Refining a helical minibinder against Trichlorobacter MlaB

The starting design is an 86-residue minibinder that lays its first and third helices against a helical face of its target, the STAS-domain protein MlaB from Trichlorobacter. All structures and binding effects described here are computed predictions rather than measurements.

Target sequence: MKTEHTGIATNLSGDWTMNGIPQQVQSLMAISNGVGGVVPQNNRLVVDCSGIKAIDISGLQLLYVWVQCLQIKGLRAELVNLSDGMRSTVHKVGLHKLFEASQDVALS

Starting binder sequence: MDDDKKKKKKFEIRKALLSLLKSFIIHIISGDDDDDKVKKIIKSDWKKFLEKMDNFGFSEKEKKRFLNYYYLLILLIKNIKKKKKK

Here is the predicted structure of the unmutated complex.
Amino acid sequence: MKTEHTGIATNLSGDWTMNGIPQQVQSLMAISNGVGGVVPQNNRLVVDCSGIKAIDISGLQLLYVWVQCLQIKGLRAELVNLSDGMRSTVHKVGLHKLFEASQDVALS
Amino acid sequence: MDDDKKKKKKFEIRKALLSLLKSFIIHIISGDDDDDKVKKIIKSDWKKFLEKMDNFGFSEKEKKRFLNYYYLLILLIKNIKKKKKK
């Protein structure tokens, strides 16, 4: 079928542990500024997490803060392709309920 | 030497990092005209975080890493909240 006109998508990648946070903050700023210049379809942003190579609590907190900032701006971030390790870490630290608002399809 | 102490230290730092989440959320939802109030809340939460780190024996290098992490998240929040309409 066609896939050319899907919603806005972005890919997260690389090191989301404490060592990688400075780089990921810069990447998230760039994504956020780019979304402001492109009209998101139905205020939806699909966030593909398959490229994240490693993540700890600091990276999860960064990701959550970013999602909440987008939500305040009227953008709904939907996290997809979370690894089993990410899902386990989200659950272990008690953040699973906070991400459930964006998980209509993905987390459960 | 004691694996239980190392596990407790990691658990307490996780709790301390999550406690900073409230500060980030307050900063996200606050209006621009409340900047001084937000700064006071953030400094208070950060001071409590540092006290916990001292109590659990974190090094000065670890403290600096967490301080940098904290400022980077605040920078991100401020960057996104500044809507570009020009």
């Amino acid at each position: 079928m066609k896939t050319e006109h899907t919603g806005i998508a972005t890919n997260l990648s690389g090191d989301w542990t404490m060592n990688g946070i400075p780089q990921q903050v810069q990447s998230l700023m760039a994504i956020s500024n780019g979304v402001g210049g492109v009209v998101p379809q139905n205020n939806r942003l699909v966030v593909d997490c398959s490229g994240i190579k490693a993540i700890d609590i600091s990276g999860l907190q960064l990701l959550y803060v970013w999602v909440q900032c987008l939500q305040i701006k009227g953008l709904r971030a939907e996290l997809v392709n979370l690894s089993d390790g990410m899902r386990s870490t989200v659950h272990k630290v008690g953040l699973h309920k906070l991400f459930e608002a964006s998980q209509d399809v993905a987390l459960s | 030497m004691d694996d239980d102490k190392k596990k407790k230290k990691k658990f307490e730092i996780r709790k301390a990092l999550l406690s900073l989440l409230k500060s980030f959320i307050i900063h996200i939802i606050s209006g621009d005209d409340d900047d001084d109030k937000v700064k006071k809340i953030i400094k208070s939460d950060w001071k409590k975080f540092l006290e916990k780190m001292d109590n659990f024996g974190f090094s000065e290098k670890e403290k600096k890493r967490f301080l940098n992490y904290y400022y980077l998240l605040i920078l991100l929040i401020k960057n996104i909240k500044k809507k570009k309409k020009k």

Along binder helix 1, R14 and L18 rest on target I57, while L21, F24, I25 and I28 follow the target helix from Q61 to I72. On helix 3, Y69 sits among target M18, I21 and S58 and hydrogen-bonds to the S58 backbone and to Q61. Binder L72, L73, L76, I77 and I80 then cover a largely nonpolar strip that includes target P22, L28, M29, L62, V65, W66 and C69. Each mutant is made from, and compared with, the best design so far, called the incumbent. Substitutions are always in the binder.

In the presence of I28V+L73A, predicted binding to the target is greatly diminished. Binder I28 had lain against target Q68, C69 and I72, and binder L73 against target L62. The mutant cannot be placed reliably, so its contacts are unknown. Trimming nonpolar side chains on both binding helices plausibly removes too much packing.

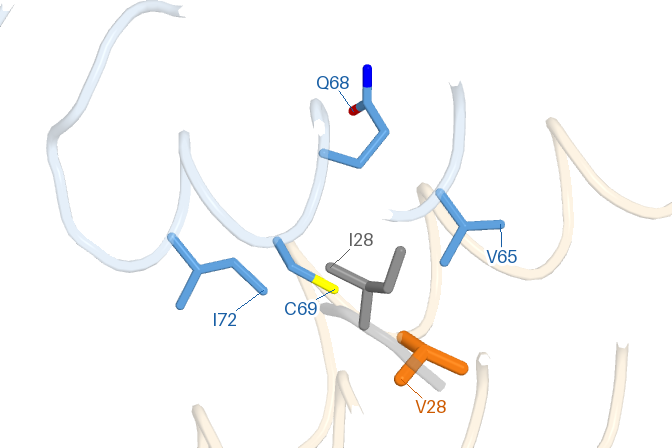
Binder I28V near target V65, Q68, C69 and I72, with the old side chain gray, the new one orange and target residues blue. In every panel, a dashed line is a polar contact in that particular model; the description keeps to bonds found in a majority of the models.

L21A+I25Y+F66L likely makes the design a looser binder than the incumbent. Alanine at 21 keeps target Q61 but no longer reaches Y64, tyrosine at 25 meets target Q68 as isoleucine did, and leucine at 66 only grazes target M18. The lost packing may explain the decline, though no one substitution can be blamed.

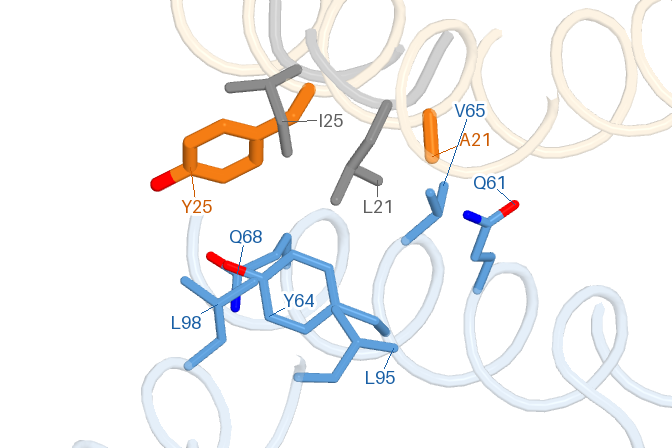
Binder I25Y and L21A beside target Q61, Y64, V65 and Q68.

Against the incumbent, R14V+K83Y is predicted to give a poorer binder. Valine at 14 keeps target I57 and adds Q61, while position 83 exchanges a glancing contact with target K73 for packing against N33. Elsewhere, gains and losses are mixed, with binder L18 moving from target I57 to Q61. The contacts offer no clear explanation.

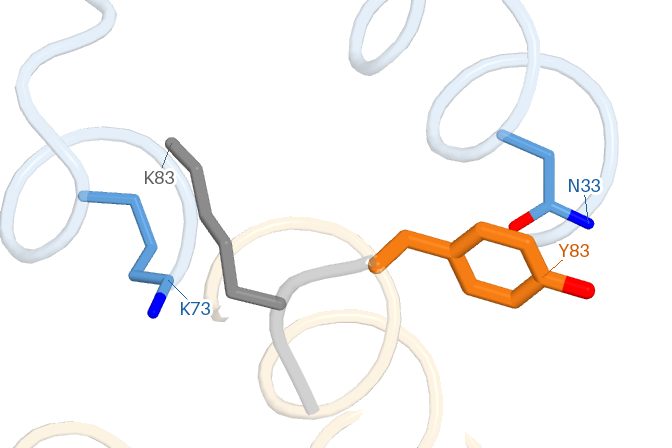
Binder K83Y with target N33 and K73.

The L18I+D36K+I80V combination is about neutral with respect to predicted affinity, and the starting design stays. Isoleucine at 18 holds target I57 but loses L95, and position 36, on helix 2, has no lasting target contact in either form. Valine at 80 meets target S32 and C69 just as isoleucine did, suggesting that a smaller branched side chain suffices there.

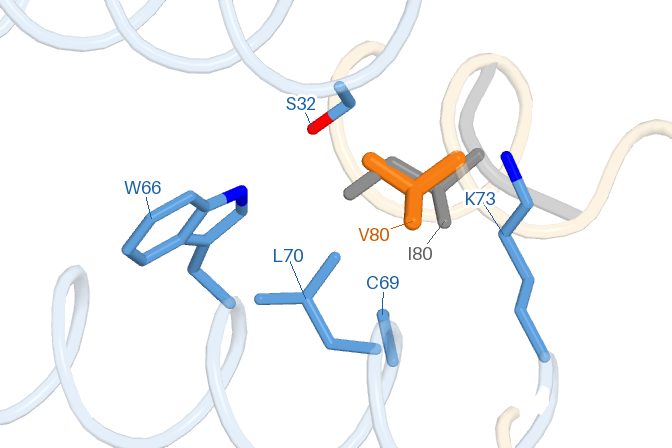
Binder I80V among target S32, W66, C69, L70 and K73.

With R14P+L21I+L76N, modelled binding is greatly diminished. No dependable bound arrangement emerges, so only the old contacts can be read: position 14 on target I57, 21 on target Q61 and Y64, and 76 on target L28, M29 and W66. Proline tends to disrupt helices, and asparagine is costly to bury among nonpolar groups, so either could contribute.

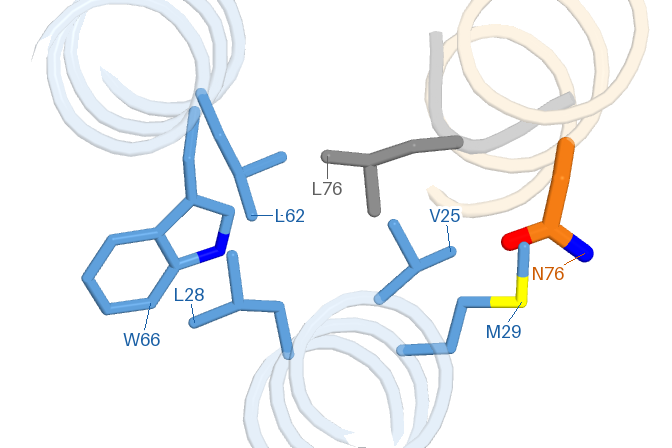
Binder L76N, laid onto the earlier design's pose, near target V25, L28, M29, L62 and W66.

F24Q+F66H is expected to make the design a tighter binder than the incumbent. Both positions actually give up packing: glutamine at 24 leaves target V65, and histidine at 66 only brushes target M18. Binder R14, however, gains a hydrogen bond to target S58 and a backbone hydrogen bond to Q61. Replacing the phenylalanines may let the helices settle differently, an effect felt well away from the substituted sites. Both substitutions are carried forward.

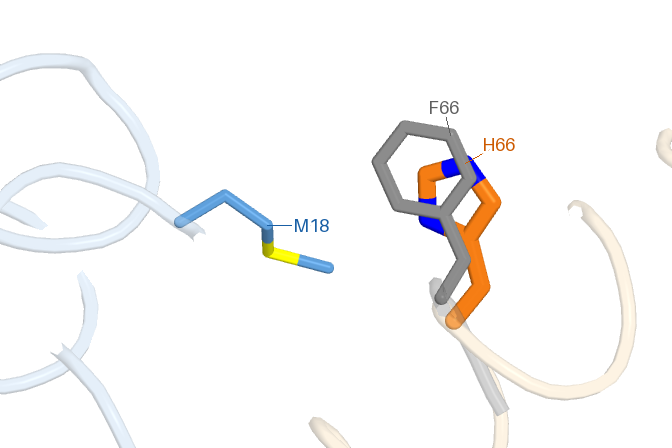
Binder F66H beside target M18.

Against this new incumbent, R65Q+Y69N is predicted to leave a far poorer binder. Glutamine at 65 preserves the packing on target M18 and the hydrogen bond to N19. Asparagine at 69 retains only target I21, losing M18, S58 and the bond to the S58 backbone. The binder shifts, and its R14 loses the recently gained hydrogen bonds. Asparagine is probably too short to supply tyrosine's combination of a packing ring and a far-reaching hydroxyl.

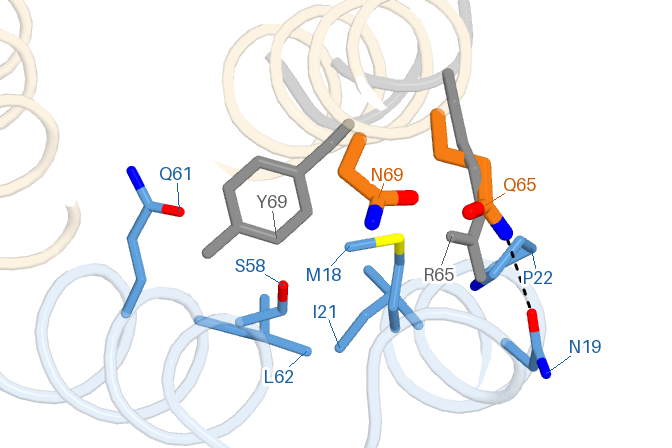
Binder Y69N and R65Q with target M18, N19, I21 and S58.

The L18Y+I77Q pair sharply reduces computed affinity. Leucine at 18 lies on target Q61 and Y64 in the incumbent, whereas tyrosine lies on I57 and L95. Glutamine at 77 keeps target C69 but loses V65, and binder R14 again loses its hydrogen bonds. A polar amide may suit the nonpolar strip poorly, or the bulky ring may displace helix 1.

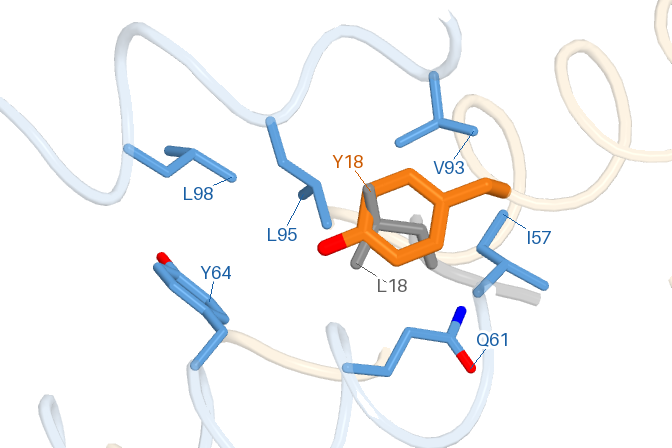
Binder L18Y, with the old binder laid onto the new pose, near target I57, Q61, Y64 and L95.

In the presence of R14N+K84F, predicted binding is enhanced. Asparagine at 14 gives up target S58 but keeps I57 and the backbone hydrogen bond to Q61. In the loop after helix 3, lysine at 84 had scarcely reached target K73, whereas phenylalanine nestles among target S32, V35, G36, L70, K73 and L75. Covering this largely nonpolar patch is the likelier source of the gain, although neither substitution is tested alone. Both enter the incumbent.

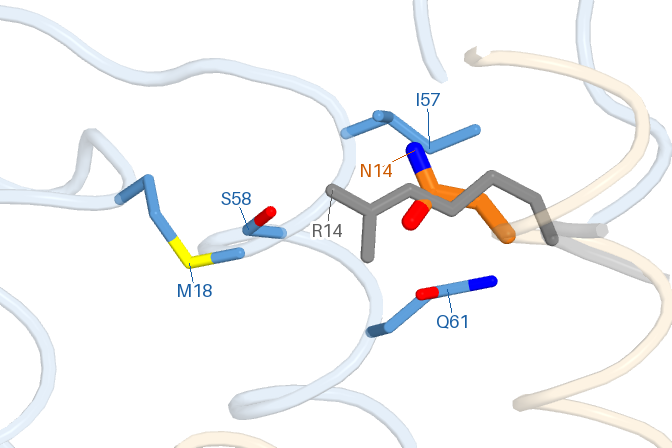
Binder R14N with target M18, I57, S58 and Q61.

K22D+E62V+K86N is expected to loosen binding. Aspartate at 22 keeps lysine's contact with target Y64 and adds a hydrogen bond to it, position 62 remains off the interface, and asparagine at 86 just reaches target K73. Other contacts shuffle, with binder R65 losing its bond to target N19 and binder F84 losing target S32. The cause is unclear, but an added hydrogen bond evidently does not guarantee improvement.

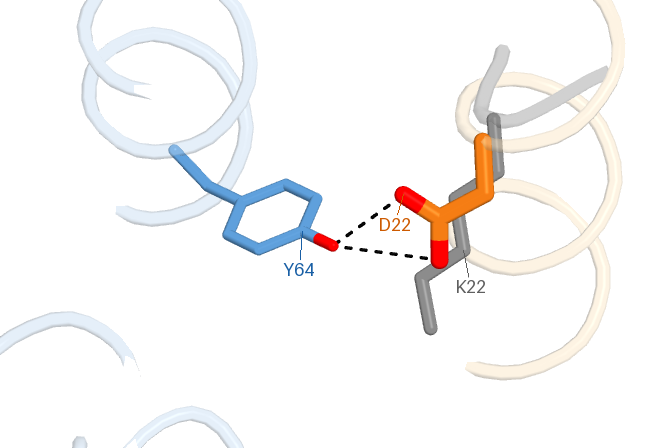
Binder K22D beside target Y64.

Against the incumbent, F11A+L50E+K83A is predicted to give a better binder. Alanine at 11 gives up target V93, position 50 on helix 2 stays clear of the target, and position 83 goes from packing against target N33 to skimming S32, N33 and G36. Binder I80 moves from target L70 to W66. These contacts do not readily explain the gain, though alanine's preference for helices may help. All three substitutions are kept.

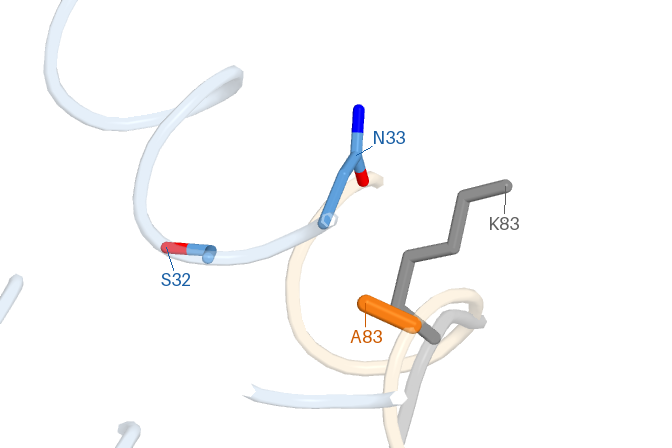
Binder K83A beside target S32 and N33.

The Y69I+Y70F pair greatly reduces predicted affinity. Tyrosine at 69 packs against target M18, I21 and S58 and, in this incumbent, hydrogen-bonds to the backbone of S58 and L62. Isoleucine keeps only M18. Position 70 makes no lasting target contact before or after, so the inference is that position 69 needs more than a nonpolar side chain.

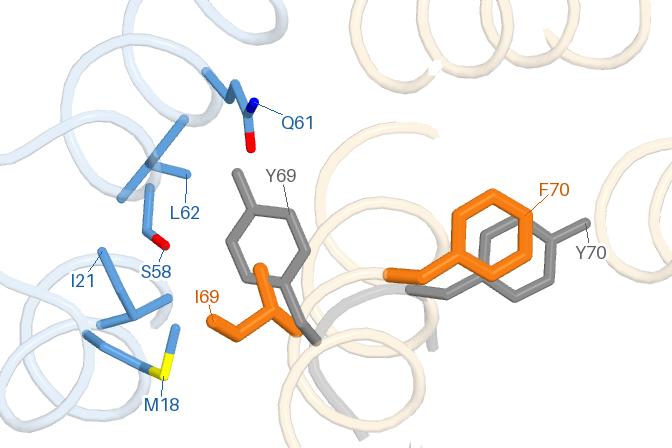
Binder Y69I and Y70F with target M18, I21, S58, Q61 and L62.

With N14H+R65A, binding appears much diminished in the model. Histidine at 14 reproduces asparagine's contacts with target I57 and Q61, while alanine at 65 loses target M18. This points toward the value of a long side chain at 65, although a cost from histidine cannot be excluded.

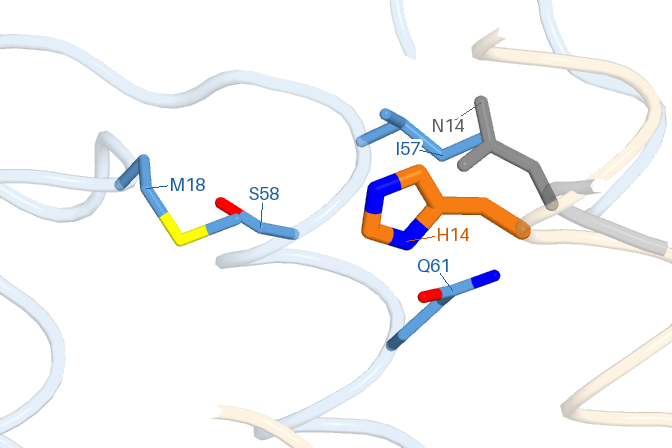
Binder N14H with target M18, I57, S58 and Q61.

L76W+F84W is predicted to make the design a far looser binder. Tryptophan at 76 keeps target L28 and W66, loses M29 and adds V25, L62 and V65. Tryptophan at 84 gains target C69 and a hydrogen bond to the S32 backbone but abandons V35, G36 and L75. Binder Y69 and L72 also lose contacts, suggesting that the larger rings disturb the seating of helix 3.

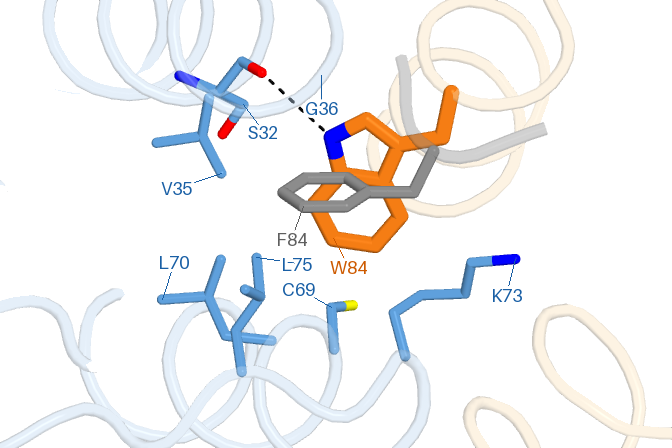
Binder F84W among target S32, V35, G36, C69, L70, K73 and L75.

Against the incumbent, D35E+L75Q+I80V is predicted to leave binding essentially unchanged, and it is not adopted. Position 35 lies off the interface, and glutamine at 75 rests on target M29 as leucine did, so this site seems to tolerate polarity. Valine at 80 loses target W66 but holds C69, in keeping with its earlier tolerance.

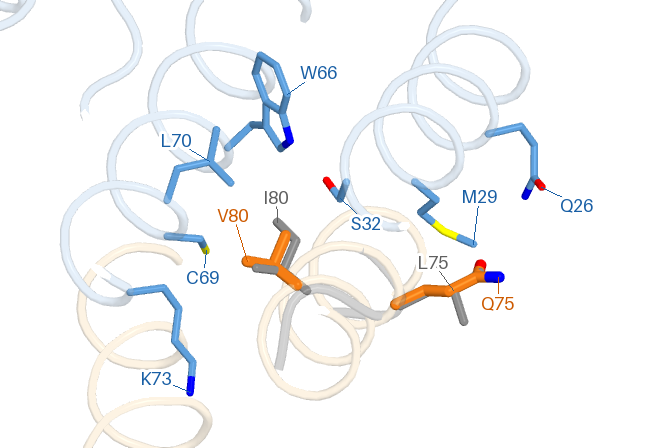
Binder I80V and L75Q with target Q26, M29, W66 and C69.

The I80Y+F84H pair strongly reduces modelled affinity. Tyrosine at 80 leaves target W66 and spreads over S32, C69, L70 and K73, partly where binder F84 had been. Histidine at 84 makes only faint contact with target S32 and L75. The smaller, more polar ring may suit the patch poorly, or the tyrosine may crowd it out.

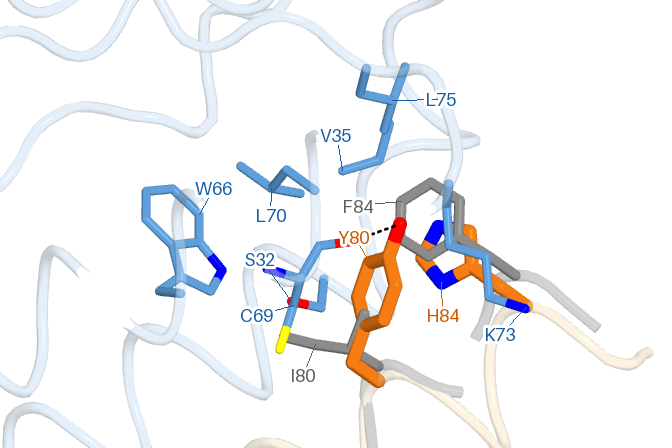
Binder F84H and I80Y with target S32, V35, W66, C69, L70, K73 and L75.

In the presence of L72R+N79M, predicted binding falls steeply. Arginine at 72 still meets target P22, but brings a charge to a nonpolar contact. Methionine at 79 keeps target M29 and adds S32, yet loses asparagine's hydrogen bond to N33. Binder L75 and I80 also come away from target M29 and W66, respectively. Either substitution could be responsible.

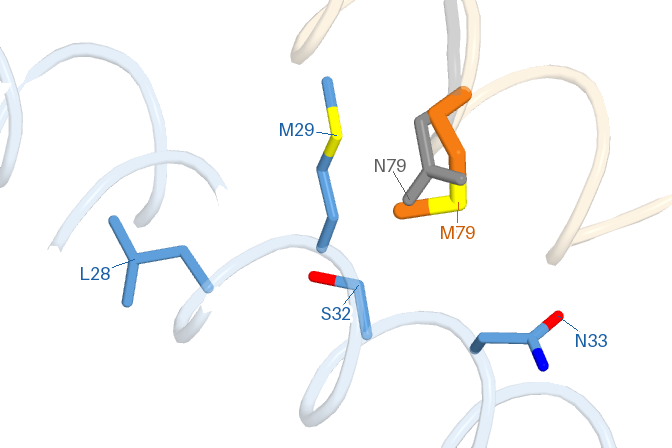
Binder N79M with target L28, M29, S32 and N33.

The best design overall therefore carries F11A+R14N+F24Q+L50E+F66H+K83A+K84F. It is predicted to bind far better than the starting design, and its interface is modelled with confidence.

Final binder sequence: MDDDKKKKKKAEINKALLSLLKSQIIHIISGDDDDDKVKKIIKSDWKKFEEKMDNFGFSEKEKKRHLNYYYLLILLIKNIKKAFKK

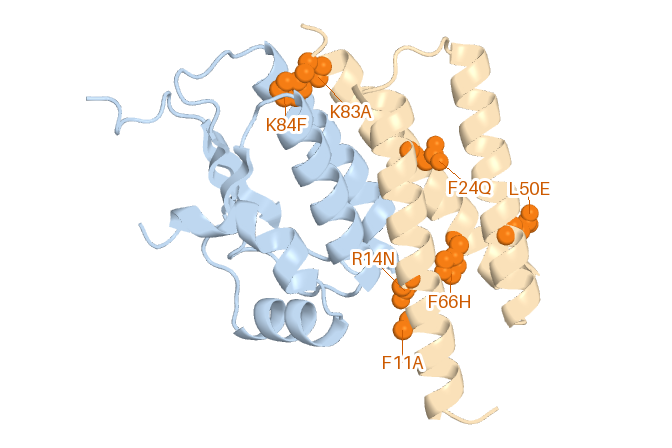
The final complex, with the target pale blue, the binder pale orange and side chains that differ from the start as orange spheres.

For this target, the predictions favor a binder anchored by two aromatic residues: tyrosine at 69, packing against target M18 and I21 while hydrogen-bonding to the backbone of S58 and L62, and phenylalanine at 84, covering target V35, G36, L70, K73 and L75. Between them they favor medium-sized aliphatic side chains, with leucine at 72, 73 and 76, isoleucine at 77, and isoleucine or valine at 80. Binder R65 reaches target M18, and binder N79 bonds to target N33. On helix 1, N14, L18, L21, K22, I25 and I29 follow the target from I57 to K73, while positions 11, 24 and 66 do not need phenylalanine and 83 can be small.

Because the substitutions come in groups, each positional preference remains an inference. With that caution, the predictions argue against replacing either aromatic anchor, shortening 21, 65 or 73 to alanine, putting polar or charged groups at 72, 76 or 77, and forcing large rings into 76 or 80.